# Shaping a minibinder for a ubiquitin-like domain

The target is a ubiquitin-like domain-containing protein from the bacterial family Gemmatimonadaceae, and the sequence used here may be a single domain of it. The binding site spans several β-strands and the loops around them, with a mixture of hydrophobic and charged side chains.

Target sequence: MSGFPNTLRVRPGILSVTPNGAPAVWTLRVQAADAWDAVRVECTPDTTVRAMKQAAMADLLPDIEHHEQYLVKLRGAEIFNEALTLQQAGALNASTLFLTSRRRRPVR

Starting minibinder, 91 residues: DEYERFNIYNIMDDVNEAIQAKHERLKRLGLPSEISISDIRTLAELYFGDFPGIEVTVDKNSKTITVTVKGRTYTFVISEEDGVKYLTAVQ

Modelled complex:
Amino acid sequence: MSGFPNTLRVRPGILSVTPNGAPAVWTLRVQAADAWDAVRVECTPDTTVRAMKQAAMADLLPDIEHHEQYLVKLRGAEIFNEALTLQQAGALNASTLFLTSRRRRPVR
Amino acid sequence: DEYERFNIYNIMDDVNEAIQAKHERLKRLGLPSEISISDIRTLAELYFGDFPGIEVTVDKNSKTITVTVKGRTYTFVISEEDGVKYLTAVQ
Repeated sequence: MSGFPNTLRVRPGILSVTPNGAPAVWTLRVQAADAWDAVRVECTPDTTVRAMKQAAMADLLPDIEHHEQYLVKLRGAEIFNEALTLQQAGALNASTLFLTSRRRRPVR
Repeated sequence: DEYERFNIYNIMDDVNEAIQAKHERLKRLGLPSEISISDIRTLAELYFGDFPGIEVTVDKNSKTITVTVKGRTYTFVISEEDGVKYLTAVQ
């Protein structure tokens, strides 16, 4: 029986999140603290933060019903308006975005 | 510089939460609650992602993790209580 992995991993699959069949031109990495796991997301600069979040959470955190309990961060800052496109939020190709629960214990 | 420090601390805050979540998951699964210092370094490096100019290093002897940006350093102590590791910023 395989032991439970002790290191953070990046899943081998790639999620595709493009508007209306547009070709993907970006690949992002989305990490979830609760899963100790990450997934690659191919998308466009016009993909919304919300669409990316919903797809990533469905894969990384499938048992979470209420997605509003999680926030999206980019380079340490929360993206408050999830209706923004990834480009408007400041993401770039190869950016890493981070999913975390709103119930946090800050570093003091 | 103020925004840099704020963003770095927010990222390490996320790292600390990930460490706690892993300990909680291991406990729930009945597995040893052991996260190595190397795992913490790897996690921090990944969480910084595309943050420009970042270097993350660990010193196992002093049990510290250091984040360096453009020659400035931010140091965090890796502490342990009841087998659970956590990060504390050096003031």

Every structure and binding outcome below was computed, and none was measured. Each mutant was compared with the parent sequence, meaning the best design up to that point.

In the starting model, the binder's first helix lay against target residues including W36, K73 and G76. Its second helix met the target's L8, R29, Q31 and F98, and the loop after that helix reached target R75.

## Along helix 1

The first mutant, L26→R, left predicted affinity about where it was. Binder L26, near the end of helix 1, had only grazed target F4. The arginine hydrogen-bonded to the backbone of target P5 and leaned against target W36, and the binder shifted on the site. These new contacts brought no net benefit, so the mutation was not kept.

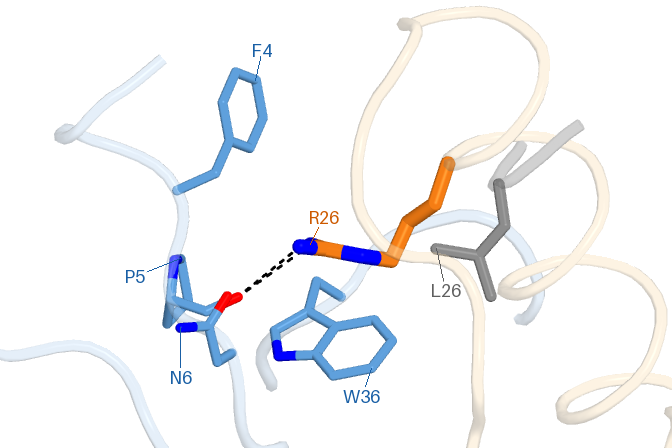
Binder L26→R near target F4, P5, N6 and W36, with the old side chain in gray, the new one in orange and target residues in blue. Only one of the repeated predictions is pictured each time, with dashes for its possible hydrogen bonds; the text follows the consensus of the predictions, so the two can differ.

Together, D14→T and L43→I were expected to hurt binding. Binder D14 had formed a salt bridge with target K73, while L43, on helix 2, had rested against target L8 and W36. The double mutant could not be placed on the target with confidence. Threonine lacks aspartate's charge and isoleucine has a different shape from leucine, so either change could have been responsible. Both were dropped.

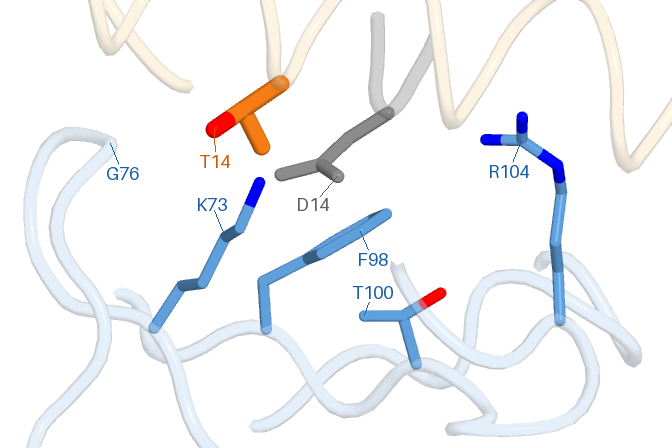
Binder D14→T among target K73, G76, F98, T100 and R104.

With D14→L alone, predicted affinity fell sharply, and again no reliable binding arrangement emerged. Leucine branches like aspartate but cannot pair with the positive charge of target K73. Both replacements tried here removed the acid, which suggests that the salt bridge helped hold the binder in place. D14 stayed.

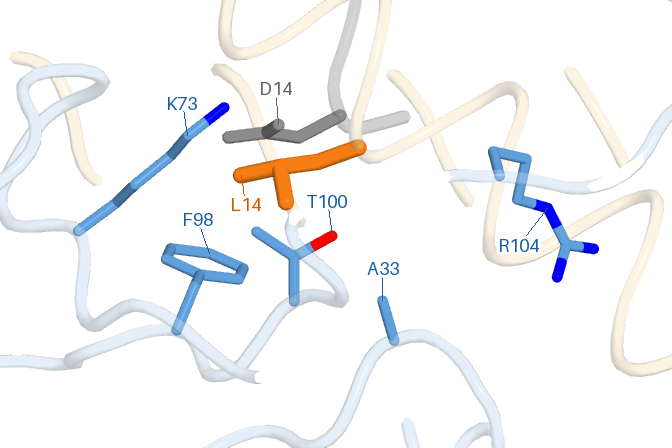
Binder D14→L with target A33, K73, F98, T100 and R104.

## Around target F98

The Y47→L mutant was predicted to bind more tightly and became the parent sequence. On helix 2, the leucine touched target F98 just as the tyrosine had, but the binder settled differently. Binder A18 gained contact with F98 while losing a backbone hydrogen bond to target W36, and binder L43 reached target Q31. A smaller hydrophobic side chain may have let both helices fit the target's strands better.

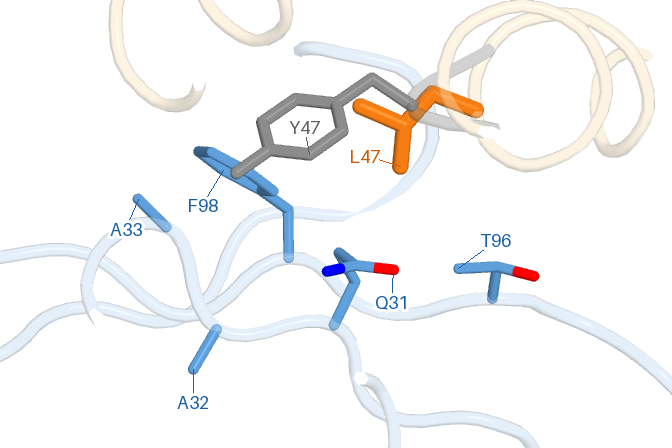
Binder Y47→L beside target Q31, A32, A33, T96 and F98.

A18→S made binding far less likely, by the model, and was discarded. The alanine on helix 1 had been tucked among target A33, W36 and F98, whereas the mutant had no dependable position on the target. A plausible reason is that, in this parent sequence's arrangement, the spot was too snug and hydrophobic to accept a hydroxyl group.

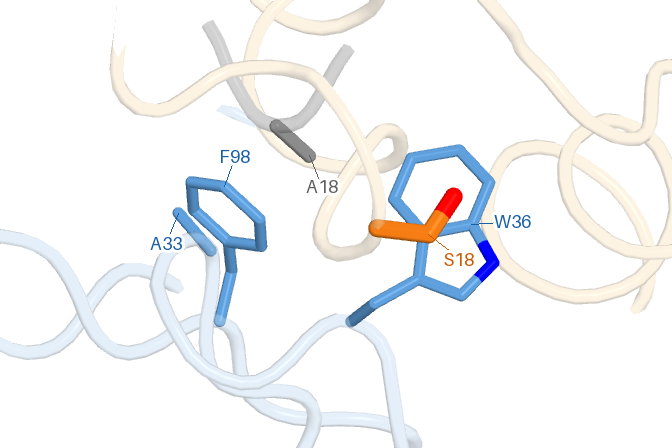
Binder A18→S, laid onto the parent sequence's pose, with target A33, W36 and F98.

## Helix 2 and the loop beyond it

D50→V was expected to hurt badly. This binder loop residue had made a salt bridge with target R75 and a hydrogen bond to target S95. Valine sat against target R75 and T96 but could make neither polar interaction. Binder L46 gained contacts with target L8 and Q31, while binder L43 lost Q31. The extra packing apparently could not replace the acid, and D50 was retained.

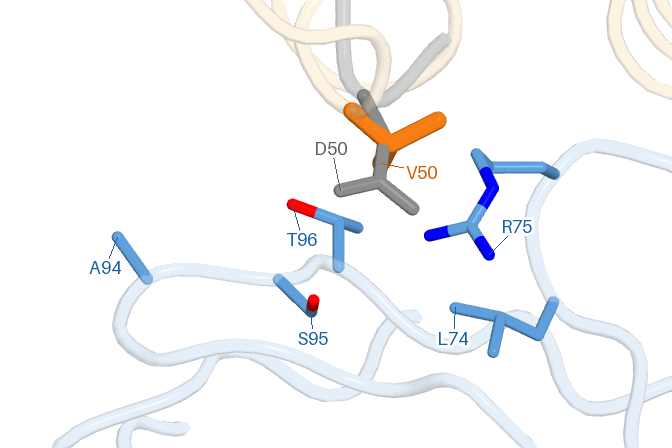
Binder D50→V near target L74, R75, A94, S95 and T96.

Predicted affinity rose with T42→E, which was carried forward. The threonine on helix 2 had made no consistent contact, and the glutamate only brushed target T7 and L8. The binder moved, however, bringing its L26 and L31 onto target F4 and its L46 onto target Q31. Binder N10 lost its hydrogen bond to the backbone of target G76, and binder D50 stopped packing against target R75. The glutamate's own contacts explain little, so the gain may have come from this repositioning.

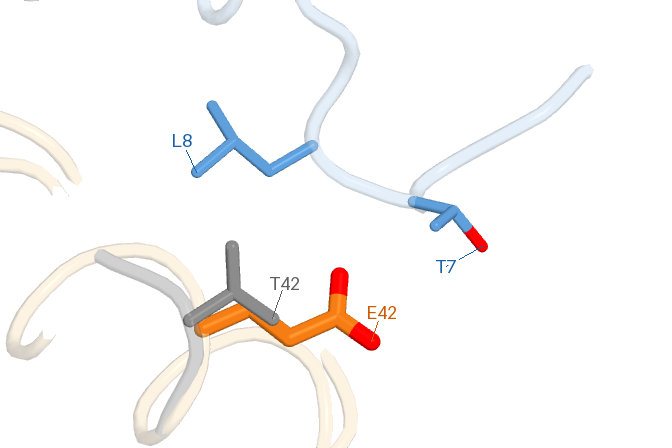
Binder T42→E next to target T7 and L8.

## The binding faces of both helices

A mutant combining E17→H and R25→K was predicted to bind much more weakly. On helix 1, E17 had hydrogen-bonded to target T100, and R25 to the backbone of target D34. The histidine instead engaged R104, R105 and V107 in the target's tail, while the lysine found no lasting partner. Binder A18 also lost target F98, and binder A21 lost target A33. The damage cannot be assigned to one mutation, and neither was kept.

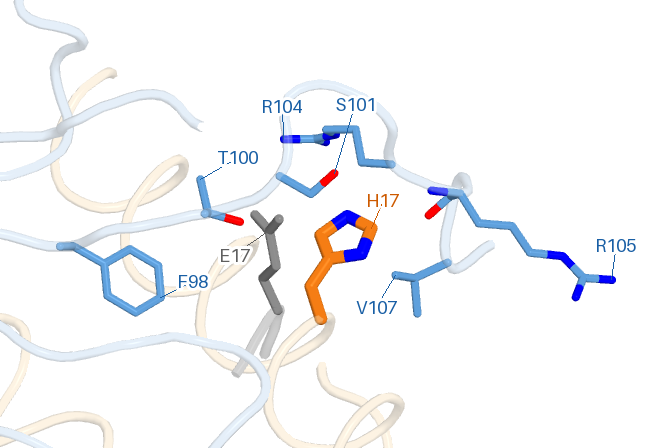
Binder E17→H with target F98, T100, S101, R104, R105 and V107.

L47→I caused a large fall in predicted affinity. Binder L47 had touched both Q31 and F98 on the target, but isoleucine kept only F98. Renewed packing between binder D50 and target R75 did not compensate. Isoleucine branches closer to the backbone, and tyrosine had also done worse than leucine, so shape seems to matter here beyond hydrophobicity. The leucine remained.

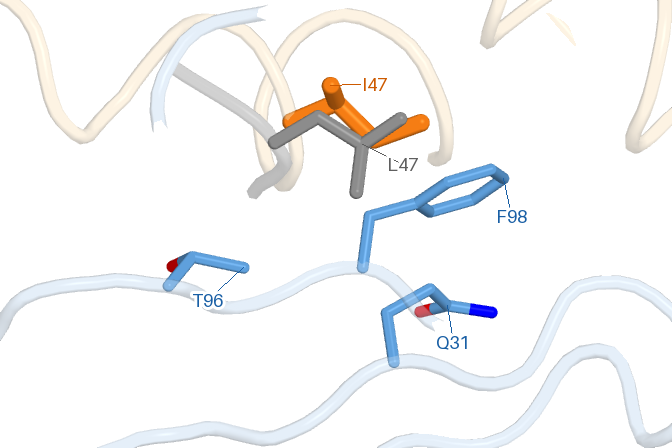
Binder L47→I facing target Q31, T96 and F98.

The pair N10→T and L26→R was expected to help, and both entered the parent sequence. Binder T10 touched target G76, as the asparagine had, while position 26 traded target F4 for W36. Arginine's flat, charged tip generally sits well against an aromatic ring. The binder shifted, and its K22 gained hydrogen bonds to the backbone of target A32 and A33. Meanwhile, binder L31 left target F4 and binder L43 left target W36.

L26→R had made no real difference in the starting design. Its value may depend on N10→T or on the mutations adopted in between, but this mutant could not separate the contributions.

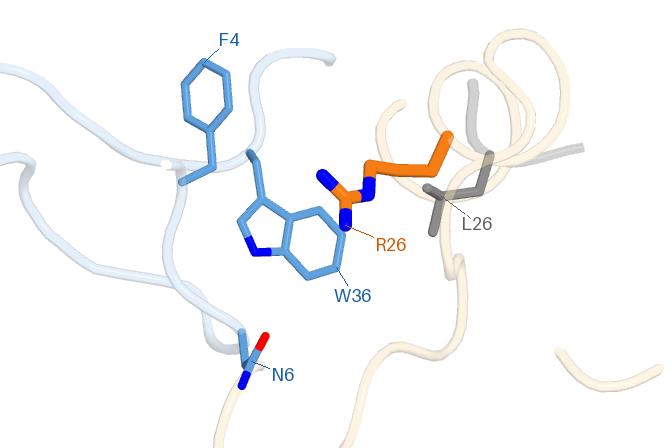
Binder L26→R alongside target F4, N6 and W36.

## Behind the interface

V58→A made the design more likely to bind, by the model, and was kept. Neither residue at this position in the binder's first strand made regular contact with the target. Elsewhere, binder D50 gained contact with target L92 and lost a hydrogen bond to the backbone of target T96, while binder K22 stopped packing against target A33. These changes do not clearly explain the gain, which may reflect an adjustment within the binder's own fold.

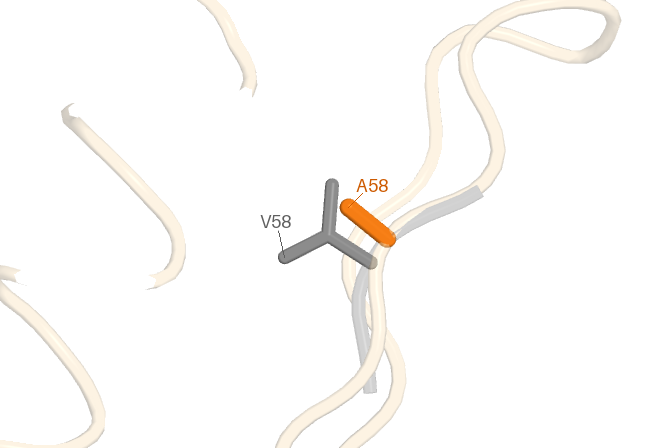
Binder V58→A, with no target residue close enough to be drawn.

## Facing the target's W36 loop

With P32→F, the binder was predicted to bind more weakly. The proline, in the loop between the helices, had rested on target N6, but phenylalanine held no stable contact. Binder K22 lost its hydrogen bonds to the backbone of target A32 and A33, and target W36 now lay against binder A18, I19 and L43. Proline's rigidity may have helped organize this region, and it was left in place.

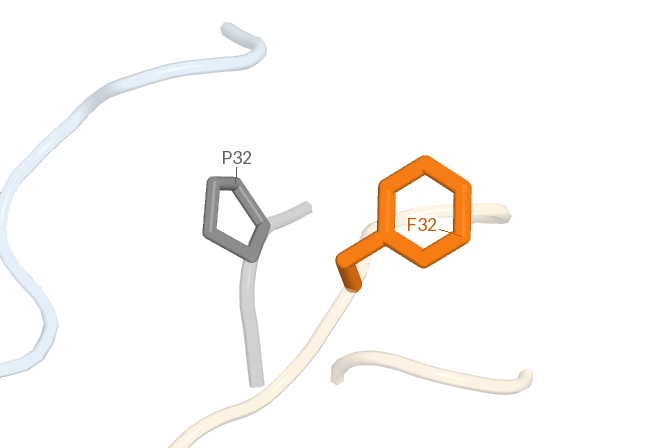
Binder P32→F, with the old binder laid onto the new pose and no target residue near enough to be drawn.

Predicted affinity dropped steeply with K22→N. The lysine on helix 1 had contacted target L8, D34 and W36 and hydrogen-bonded to the backbone of target A32, A33 and A35. Asparagine retained only the contact with W36, which lost binder R26 and met binder I19 and L43. Lysine can extend a charged amino group into a cluster of backbone carbonyls, and the shorter, neutral asparagine probably could not do that job. K22 stayed.

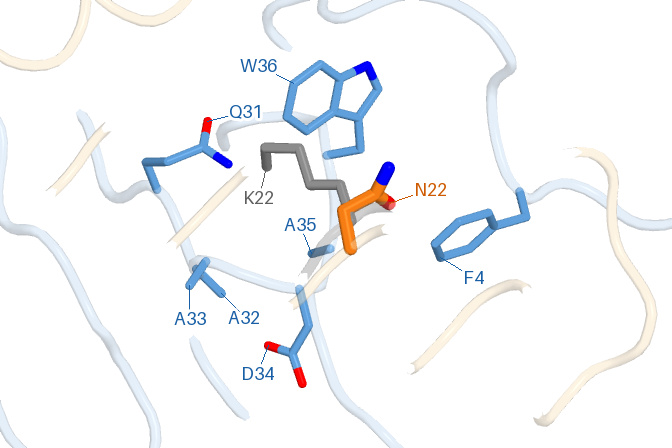
Binder K22→N beside target F4 and the stretch from Q31 to W36.

The reversal R26→L was expected to hurt greatly and was rejected. Binder R26 had lain against target W36, whereas leucine had no persistent partner. Binder K22 again lost its bonds to target A32 and A33, while binder L43 picked up W36. This single mutation showed that the arginine mattered in this parent sequence, although it had been neutral at the start. It may support the K22 network only once the rest of the binder allows that arrangement.

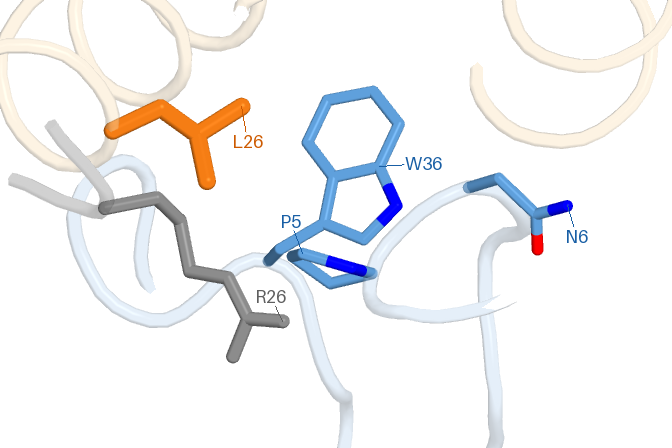
Binder R26→L near target P5, N6 and W36.

Tried on this parent sequence, A18→S left predicted binding essentially unchanged and was not adopted. The serine kept alanine's contacts with target A33 and F98 and added a hydrogen bond to the A33 backbone. When the same mutation had been so costly, binder position 18 had also bordered target W36. With that contact absent and a polar partner available, the hydroxyl was probably easier to accommodate.

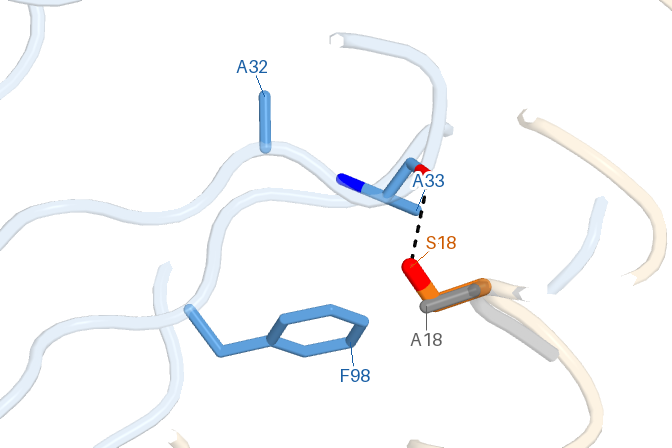
Binder A18→S with target A32, A33 and F98.

The R25→N mutant was much less likely to bind, by the model. Binder R25 had stretched along target D34 and L61 and formed a salt bridge with target D63. Asparagine managed only a hydrogen bond to the D34 backbone. The binder also moved, and its K22 exchanged backbone bonds to target A32 and A33 for one to target N6. Both reach and charge appear useful at position 25, which remained arginine.

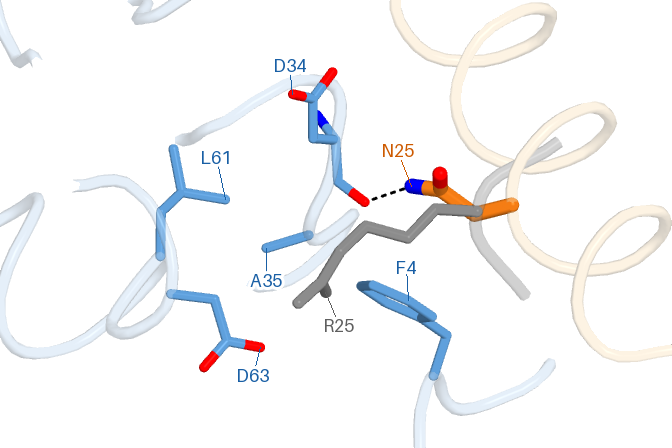
Binder R25→N among target F4, D34, A35, L61 and D63.

## Beside the target's N-terminal stretch

E34→I lowered predicted affinity and was set aside. In the binder's loop, the glutamate had only skimmed target N6 and W36, and the isoleucine bonded to N6 through its backbone. Binder K22 lost its hold on target A32, A33 and D34, while binder A18, I19 and L43 gathered against W36. That wider rearrangement seems a likelier cause than the small local change.

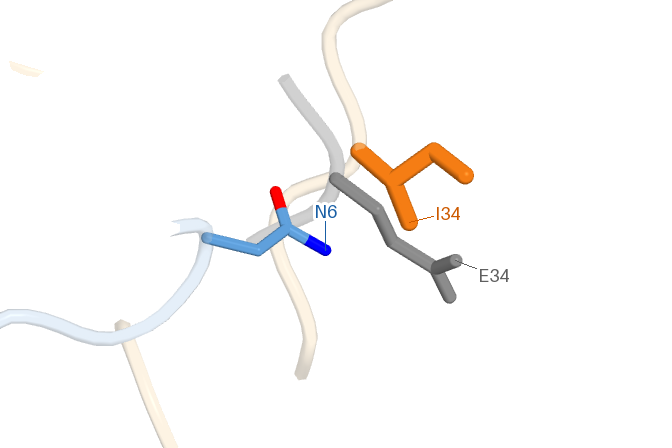
Binder E34→I next to target N6.

The D39→E mutant was predicted to bind far more weakly, so it was not kept. The aspartate on helix 2 had sat against target L8. Glutamate, one carbon longer, instead touched target T7 and hydrogen-bonded to its backbone. Once more, binder K22 let go of target A32, A33 and D34, and binder A18 and L43 met target W36. Since the charge was unchanged, the added length probably disturbed the fit.

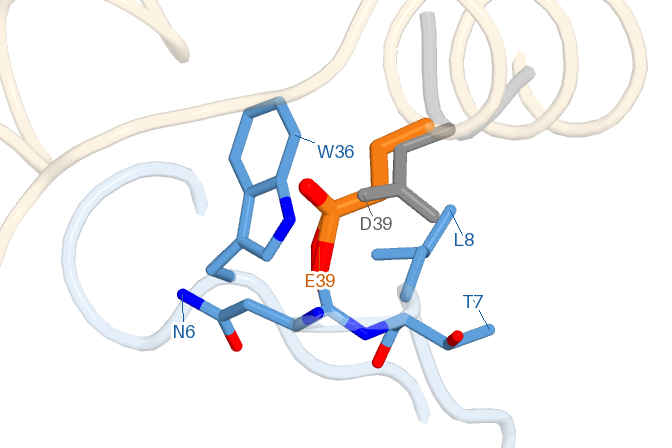
Binder D39→E with target N6, T7, L8 and W36.

## The whole interface

The best design carried N10→T, L26→R, T42→E, Y47→L and V58→A. It was predicted to bind far more tightly than the starting design, and its interface was modelled with confidence.

Final sequence: DEYERFNIYTIMDDVNEAIQAKHERRKRLGLPSEISISDIRELAELLFGDFPGIEVTADKNSKTITVTVKGRTYTFVISEEDGVKYLTAVQ

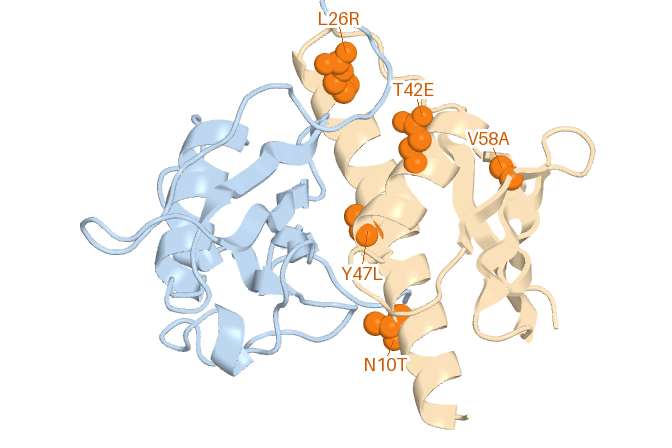
The final complex, with the target in pale blue, the binder in pale orange and the side chains that differ from the start as orange spheres.

## What this target wants from a binder

At the center, the predictions favor hydrophobic side chains of the right size and shape. Leucine at binder position 47 spanned target Q31 and F98 and outperformed tyrosine and isoleucine, with binder L43 and L46 packing nearby. Alanine was the safer choice at binder position 18, where tolerance of serine depended on the surroundings.

Around that center, they favor complementary charges. Binder D14 paired with target K73 and binder D50 with target R75, and hydrophobic replacements at either position were very costly. Binder E17 paired with target R104, though it was never mutated alone.

At the target's W36 loop, they favor long, positive side chains on helix 1: K22 to bond with the target backbone, R25 to reach target D63 and R26 to lie against W36. Asparagine at 22 or 25 and leucine at 26 are best avoided in this setting. So are the nearby binder mutations P32→F, E34→I and D39→E, each of which disrupted the K22 bonds and lowered predicted affinity despite added hydrophobic contact with W36.

The predictions also favor binder E42 and A58, which had little or no direct contact with the target. Such effects may not transfer to another design, since the same mutation could fare very differently as the parent sequence changed.